Tuning an antibody against a bacterial sulfurtransferase

The starting design was an antibody Fv that sat, mainly through its heavy-chain loops, across strands and acidic loops of a bacterial rhodanese-related sulfurtransferase. All structures and changes in binding came from computation, not experiment.

Target: MYLLAMVMKQITVDIFEWLQNWYKKQCDGDWEHLYGIKIENIDNPGWSVSVDLIDTALTNRAFEKIQYDHGDDNWLICQVKDNKFEGAGDSDKLVEILSMFKQWVDNS

Starting design: VH: EVQLVESGAEVKKPGSSVKVSCKASGGTSKNIDISWVRQAPGQGLEWMGRIIVKFEFARYAQKFQGRVTITADESTSTAYMELSSLRSEDTAVYYCARGPGTLKTNARDYWGQGTTVTVSS VL: QSALTQPASVSGSLGQSVTISCTGTSSMGGDLKRVSWYQQHPGKAPNLMIYDIKRASGVSNRFSGSKSGNTASLTISGLQAEDEADYYCSSPSEEEGLVFGGGTKLTVL

In silico complex, binder last:
Amino acid sequence: MYLLAMVMKQITVDIFEWLQNWYKKQCDGDWEHLYGIKIENIDNPGWSVSVDLIDTALTNRAFEKIQYDHGDDNWLICQVKDNKFEGAGDSDKLVEILSMFKQWVDNS
Amino acid sequence: EVQLVESGAEVKKPGSSVKVSCKASGGTSKNIDISWVRQAPGQGLEWMGRIIVKFEFARYAQKFQGRVTITADESTSTAYMELSSLRSEDTAVYYCARGPGTLKTNARDYWGQGTTVTVSS
Amino acid sequence: QSALTQPASVSGSLGQSVTISCTGTSSMGGDLKRVSWYQQHPGKAPNLMIYDIKRASGVSNRFSGSKSGNTASLTISGLQAEDEADYYCSSPSEEEGLVFGGGTKLTVL
């Protein structure tokens, strides 16, 4: 039982492990001194995610803005603006925001 | 030490539009939402909508849907409320207000001074 | 016509206590969520007094809030002349956004 659950968890990529590996791929001795990833709380309440895209493979790649608002406890916005991926959502949305970024990265 | 400073009073004719600004300064939170609340003479507080400034992500009260537009400029920490097709009943004081940044609530603990908009023919 | 109902006015004598009620209609979607209370003196912006059941910073302990089901209450003890003002409750609604009650004028006798 427990071993099978661990094996099934390894089949699905951990979103934070994926993000860590993506960040490592951007590190070239220069990028990581100017740019990076920010994850912070916002006062609505919720999450804000910002990922610098300058000098990455994602520079100037199109992103279809995603947004919905079903009340203060169920909302999300993700966009690419000014060479940044930007996501925000209510307190339950951190994993979904990061998953939207991953899907966009992988879908090229 | 958060301050919200609104633009000056306006006198408008029916059918025109008004745009009120709200500049936020001070405090430690950059990810804020600004609500717009109006109060007609002798009447209560009425929520019009809010914007998350960083993302320009606005939500409007149903009553104002189609007549109100709320925008923001993150670089200047300024929110704007534009109300179109003005009528005499839109005569009111218009407040901007924000939350405390550290509370899990929709409480508004910082308010602008209010902008008086008078709609008269 | 607000989804939050307050009495239009209440009065009390100096040193006494008053309670202002705030009751949600069915359009609030059941029990009230976090309720805030604002005091407004004539010509001034509203001032936050209570968020949920806690006093805002710098607010006298003469002000207290409570909530049960779809009703919230603001109690002001030891009434002073400066407490004469309009009082508004507020609570979020999924359908309507942020809702304010109609307001209650407190007269100190």

H: and L: mark the heavy and light chains, each numbered sequentially, and unprefixed residues are the target's. In CDR-H2, H:Ile52, H:Phe55 and H:Phe57 covered a hydrophobic patch around Trp75, Ile77 and Ala88, while H:Arg50 formed salt bridges with Asp69 and Asp72. CDR-H1 and CDR-H3 met the loop from Asp43 to Pro45.

The first mutant had phenylalanine in place of H:Ile52, lysine in place of H:Phe57 and arginine in place of H:Gly101. The isoleucine had touched Trp75, the glycine had grazed Asp43, and H:Phe57 had covered Gln67, Asp69, Trp75 and Ile77. Predicted binding was reduced, and no reliable pose emerged. Lysine may have suited the hydrophobic patch poorly.

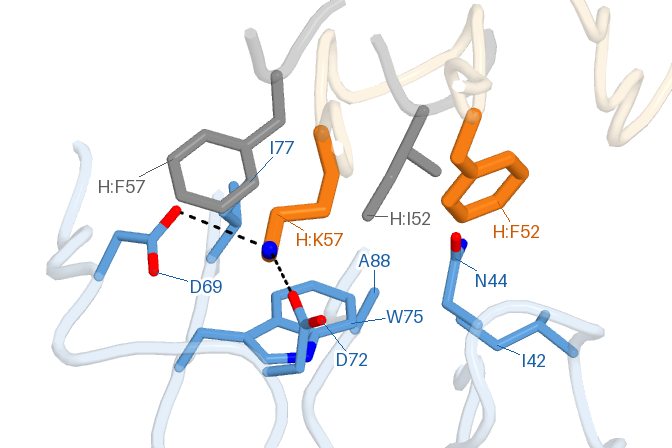
H:Lys57 and H:Phe52 near Trp75 and Ile77, with old side chains gray, new ones orange and target residues blue. Each close-up shows one of several predicted models, with close polar atoms joined by dashes; the text follows the consensus of the predictions, so the two can differ.

Next came isoleucine in place of H:Phe55, which lay against Ile77, Glu86, Gly87 and Ala88, and leucine in place of L:Pro92, which had no stable contact. This reduced predicted binding and left the pose uncertain. A branched side chain perhaps covered the strands less well than a flat ring.

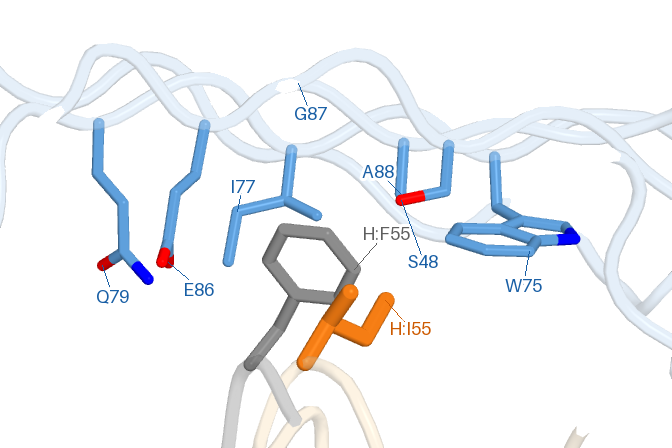
Isoleucine in place of H:Phe55, near Ile77 and Ala88.

Another mutant combined phenylalanine in place of H:Ser29, which skimmed Asp43, with aspartate in place of H:Phe55 and methionine in place of H:Phe57, both on Ile77. Predicted binding was reduced. No dependable pose resulted, but stripping both rings from the patch was a plausible cause.

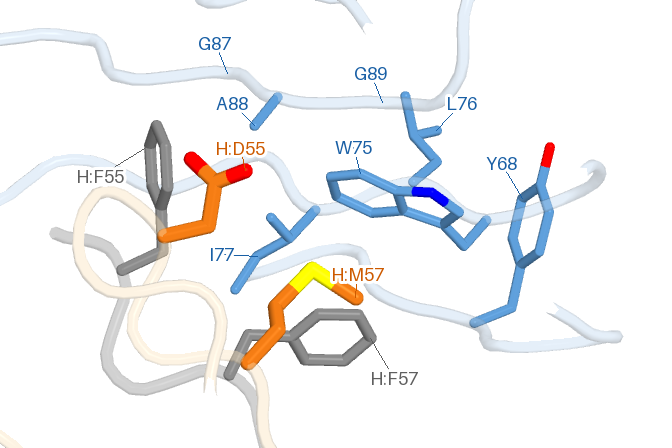
H:Met57 and H:Asp55 laid onto the earlier pose, near Trp75 and Ile77.

Histidine in place of H:Phe55 on the patch came with asparagine in place of both H:Arg59, which paired with Asp69, and H:Leu103, which brushed Asp43. The result was reduced predicted binding and an unresolved pose. A more polar ring or the missing salt bridge could have been responsible.

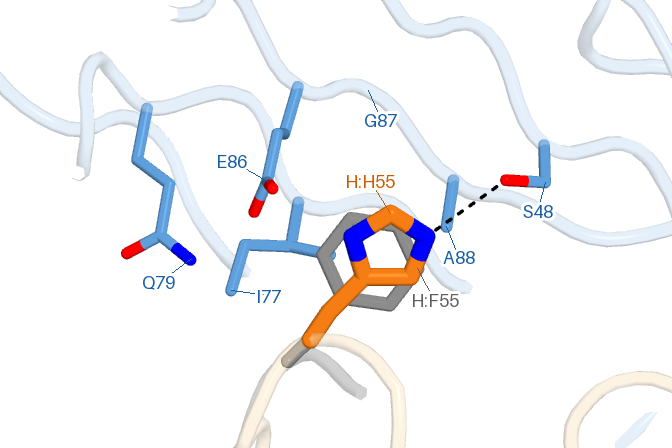
Histidine in place of H:Phe55, near Ile77 and Glu86.

Arginine in place of H:Ile32 and leucine in place of H:Lys54 altered two marginal contacts, the former with Asp43, the latter with Ser48 and Glu86. Predicted binding was reduced. Without a trustworthy pose, the cause stayed unclear.

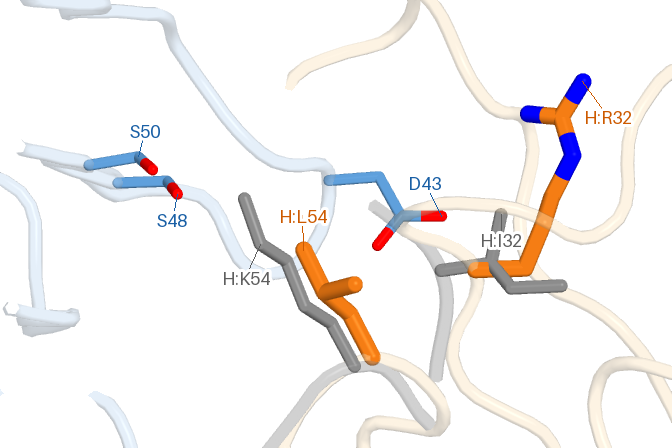
H:Leu54 and H:Arg32, with Asp43 and Ser48.

The same marginal sites then took leucine in place of H:Ile32 and histidine in place of H:Lys54. Predicted binding was essentially unchanged, so the start remained the working design. The histidine hydrogen-bonded to Glu86, H:Lys30 to Ser48, and H:Phe55 reached Gln79, while the leucine made no lasting contact. The added contacts brought no evident benefit.

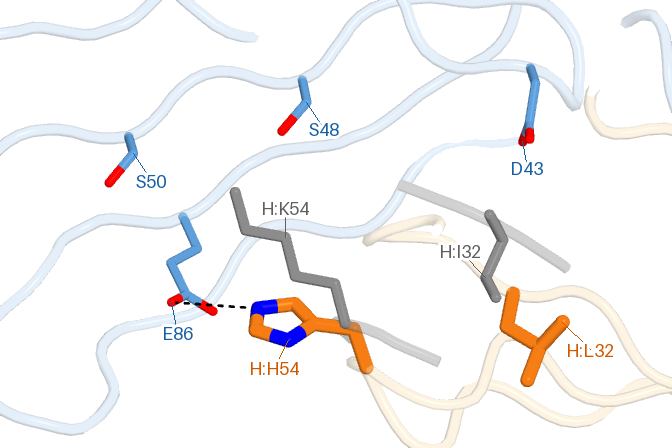
H:His54 and H:Leu32, with Asp43 and Glu86.

Leucine in place of H:Ile32 was tried again, with tyrosine in place of H:Lys54 and aspartate in place of L:Lys33, which lightly touched Asp73. Predicted binding was reduced, and the pose was doubtful. Since the leucine had been tolerated, suspicion fell on the bulky tyrosine or on an acid facing Asp73.

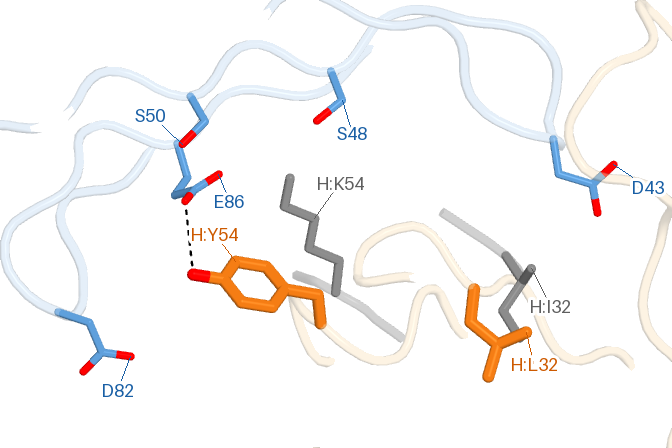
H:Tyr54 and H:Leu32, with Asp43, Ser48 and Glu86.

The next mutant carried leucine in place of H:Phe55 on the patch, histidine in place of H:Gly101 beside Asp43, and lysine in place of H:Thr102, which lacked a regular partner. It showed reduced predicted binding and could not be placed reliably. Losing the phenyl ring was again a likely contributor.

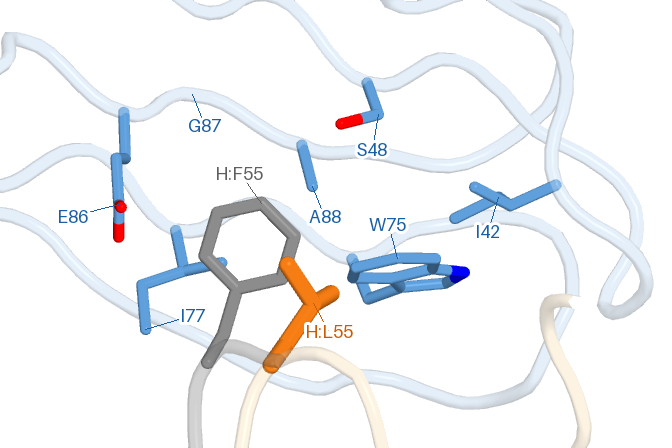
Leucine in place of H:Phe55, near Ile77 and Ala88.

Phenylalanine then went in place of H:Asn31, H:Asp33 and H:Ile52. The asparagine had touched Ile42 and hydrogen-bonded to Glu40 and the Asp43 backbone. The aspartate had rested on Asn44 near the like-charged Asp43, and the isoleucine on Trp75. Predicted binding was greatly improved, and this became the working design.

In a shifted pose, H:Phe31 lay against Glu40, Ile42 and Ser48, H:Phe33 against Asn44, and H:Phe52 against Ile42 and Trp75. Salt bridges formed from H:Lys30 to Glu40 and from L:Arg34 to Asp72, while that from H:Arg98 to Asp43 broke. More buried surface and less repulsion probably helped, though no single mutation could be credited.

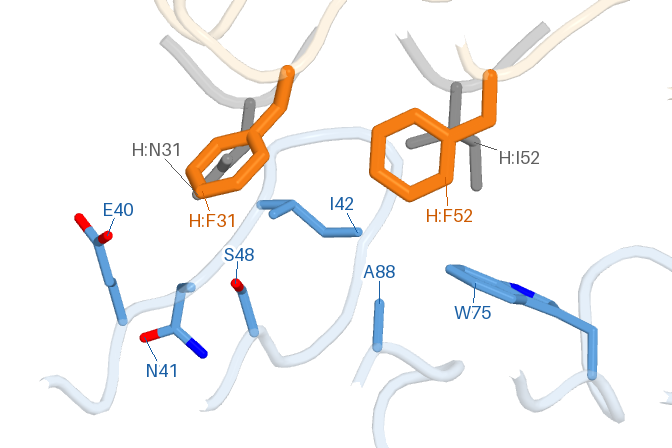
H:Phe31 and H:Phe52, with Glu40, Ile42 and Trp75.

On this background came tyrosine in place of H:Gly101, at the edge of Asp43, and leucine in place of L:Ser93, which had no consistent contact. Predicted binding was reduced. Neither newcomer engaged the target, and L:Arg34 lost its bridge to Asp72, possibly explaining the cost.

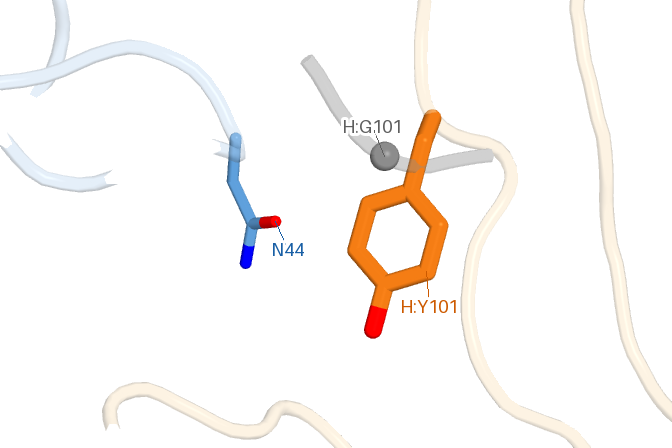
Tyrosine in place of H:Gly101 near Asn44, with the old binder laid onto the new pose.

Aspartate in place of H:Gly101, still beside Asp43, was paired with lysine in place of L:Glu95, which held no target residue. The pair improved predicted binding and was kept. The aspartate pressed against Asp43 despite their like charges, and the lysine found no partner, so the contacts did not readily explain the gain. The lysine might have favored this acidic surface from a distance.

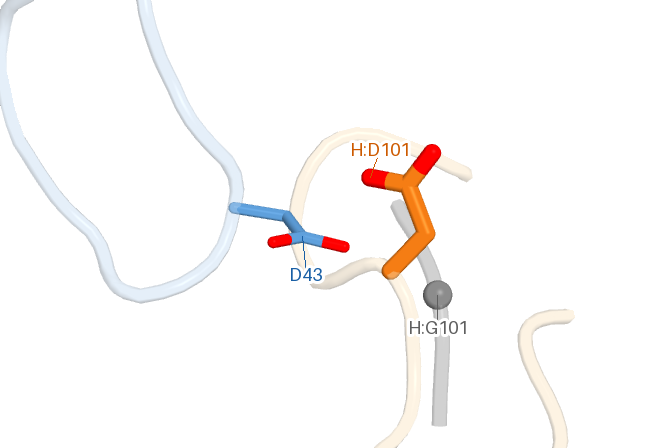
Aspartate in place of H:Gly101, beside Asp43.

Histidine in place of H:Arg59, the partner of Asp69, came with tryptophan in place of L:Pro92, now grazing Asp72. Predicted binding was improved, and both joined the working design. The histidine hydrogen-bonded to the side chain and backbone of Asp69. The tryptophan lay on His70 and Gly71 and bonded to the His70 backbone. This closer fit apparently outweighed lost salt bridges to Glu40 and Asp73.

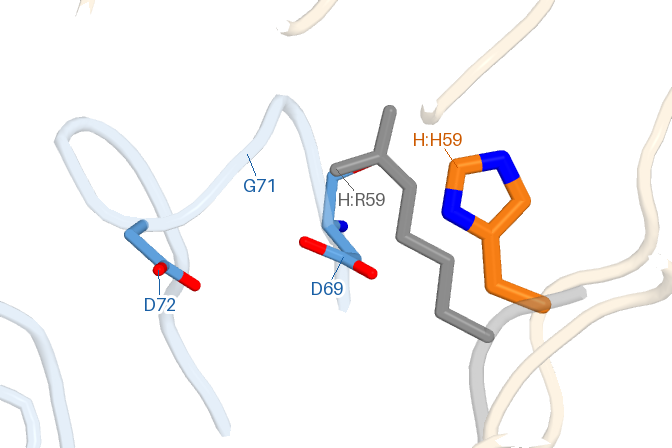
Histidine in place of H:Arg59, with Asp69, Gly71 and Asp72.

Glutamate in place of H:Gly99, which just reached Asn44, accompanied phenylalanine in place of H:Asp101, which leaned on Asp43. Together they reduced predicted binding. The ring only skimmed Asn44, and the glutamate sat near Asp72, suggesting repulsion. Hydrogen bonds from H:His59 to the Asp69 backbone and from H:Thr102 to Asp43 also disappeared.

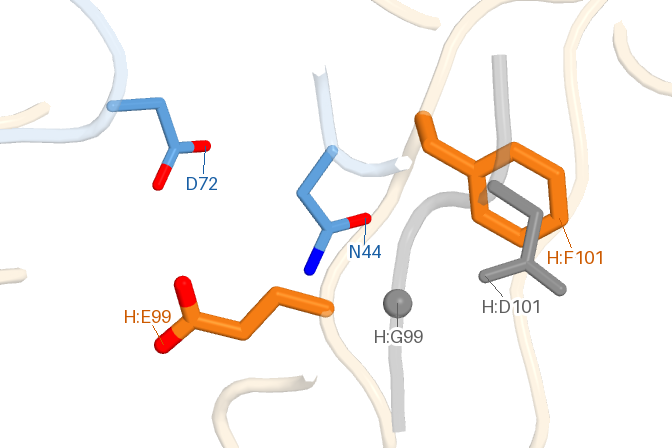
H:Phe101 and H:Glu99 near Asn44 and Asp72, with the old binder laid onto the new pose.

Arginine returned in place of H:His59, which gripped Asp69, alongside leucine in place of H:Thr102, whose backbone bonded to Asp43. Predicted binding was reduced. Arginine kept the bond to the Asp69 backbone but not to its side chain, leucine merely brushed the Asp43 loop, and H:Leu103 lost its backbone bond to Asp43. The thinner hydrogen bonding likely mattered.

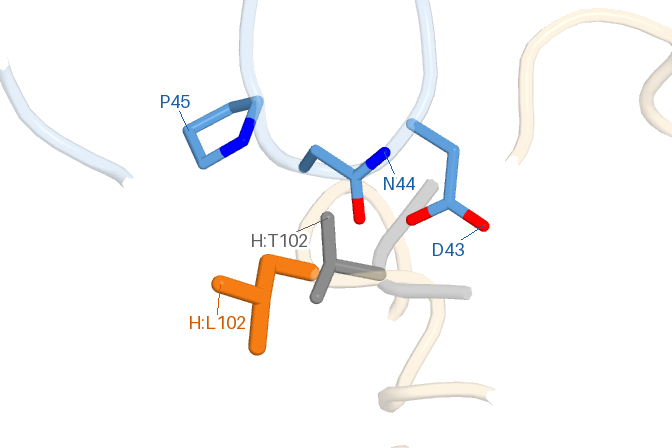
Leucine in place of H:Thr102, with Asp43, Asn44 and Pro45.

Threonine went in place of H:Phe55, which now spanned Ile77, Gln79, Glu86 and Ala88, and glycine in place of H:Pro100, which bordered Asp43 and Asn44. Reduced predicted binding followed. Threonine reached only Ile77 and Gln79, and CDR-H3 lost backbone bonds to Asp43. Both poorer coverage and a more flexible loop were plausible causes.

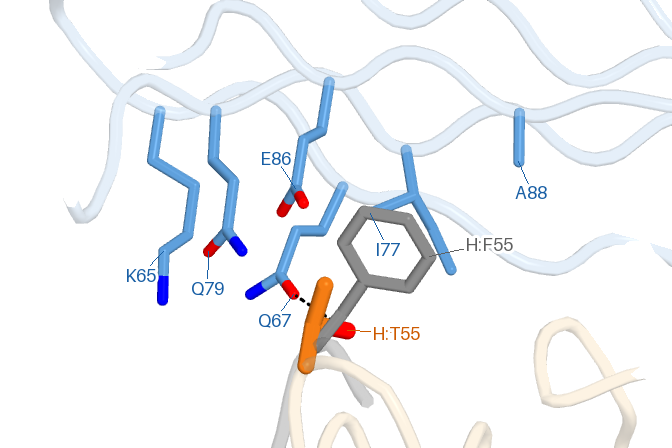
Threonine in place of H:Phe55, with Ile77, Gln79 and Ala88.

Histidine in place of H:Lys54, by now salt-bridged to Glu86, was combined with proline in place of L:Glu94, which hydrogen-bonded to His70. Predicted binding was improved, and both were carried forward. The histidine rested on Glu86 and hydrogen-bonded to it, H:Ser29 gained a bond to Asp43, and the proline made no stable contact. This histidine had appeared earlier in a neutral mutant, so the gain may have depended on the new background or on the proline, which removed an acid.

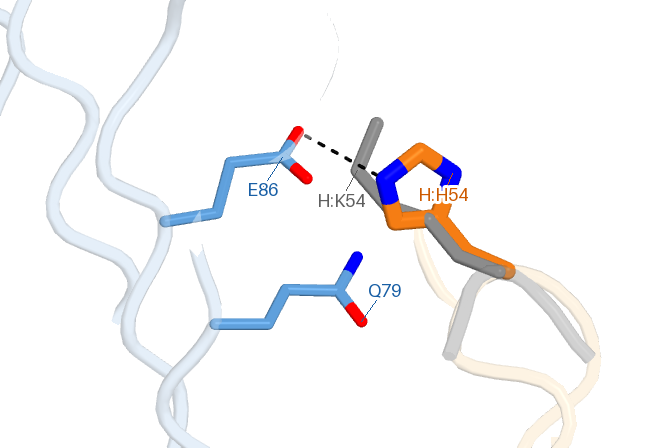
Histidine in place of H:Lys54, with Gln79 and Glu86.

Serine in place of H:His54, the partner of Glu86, came with arginine in place of H:Leu103, which lay on Ile42 and Asp43. Predicted binding was sharply reduced. Serine held nothing, arginine formed a salt bridge with Asp43 but gave up Ile42 and the backbone bond, and H:Phe33 left Asn44. The new charge pair seemingly could not replace the lost fit.

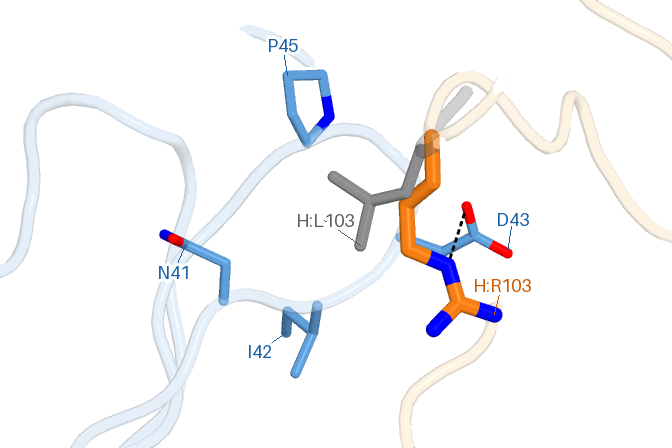
Arginine in place of H:Leu103, with Ile42 and Asp43.

The best design overall therefore carried H:Phe31, H:Phe33, H:Phe52, H:His54, H:His59, H:Asp101, L:Trp92, L:Pro94 and L:Lys95. Its predicted binding was greatly improved over the start, and its interface was modelled with confidence.

Final design: VH: EVQLVESGAEVKKPGSSVKVSCKASGGTSKFIFISWVRQAPGQGLEWMGRIFVHFEFAHYAQKFQGRVTITADESTSTAYMELSSLRSEDTAVYYCARGPDTLKTNARDYWGQGTTVTVSS VL: QSALTQPASVSGSLGQSVTISCTGTSSMGGDLKRVSWYQQHPGKAPNLMIYDIKRASGVSNRFSGSKSGNTASLTISGLQAEDEADYYCSSWSPKEGLVFGGGTKLTVL

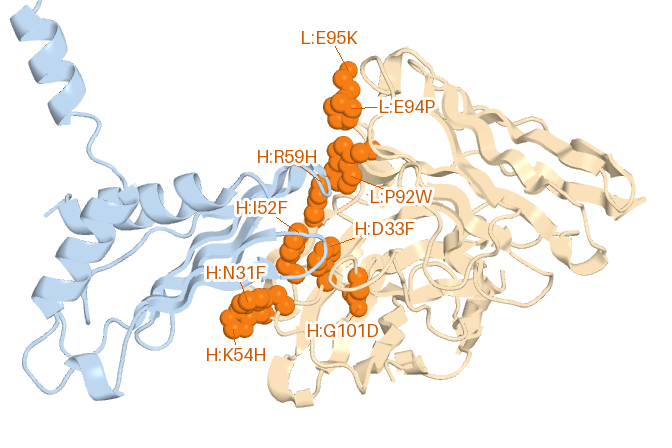
The final complex, with the target pale blue, the binder pale orange and side chains that differ from the start as orange spheres.

Against this target, the predictions favored an aromatic core: H:Phe52, H:Phe55 and H:Phe57 over the Trp75 and Ile77 patch, with H:Phe31 and H:Leu103 on Ile42 and H:Phe33 on Asn44. Around it they favored hydrogen-bonding rings, with H:His54 at Glu86, H:His59 at Asp69 and L:Trp92 at His70, while H:Arg50 and L:Arg34 paired with the acidic stretch from Asp69 to Asp73.

They disfavored replacing H:Phe55 or H:Phe57, bulky residues at H:101, an added acid near Asp72 or Asp73, and losing the CDR-H3 backbone bonds to Asp43. Adding positive charge was no dependable route, despite the acidic surface. Because mutations always came in groups, each preference remained an inference from the combinations tried.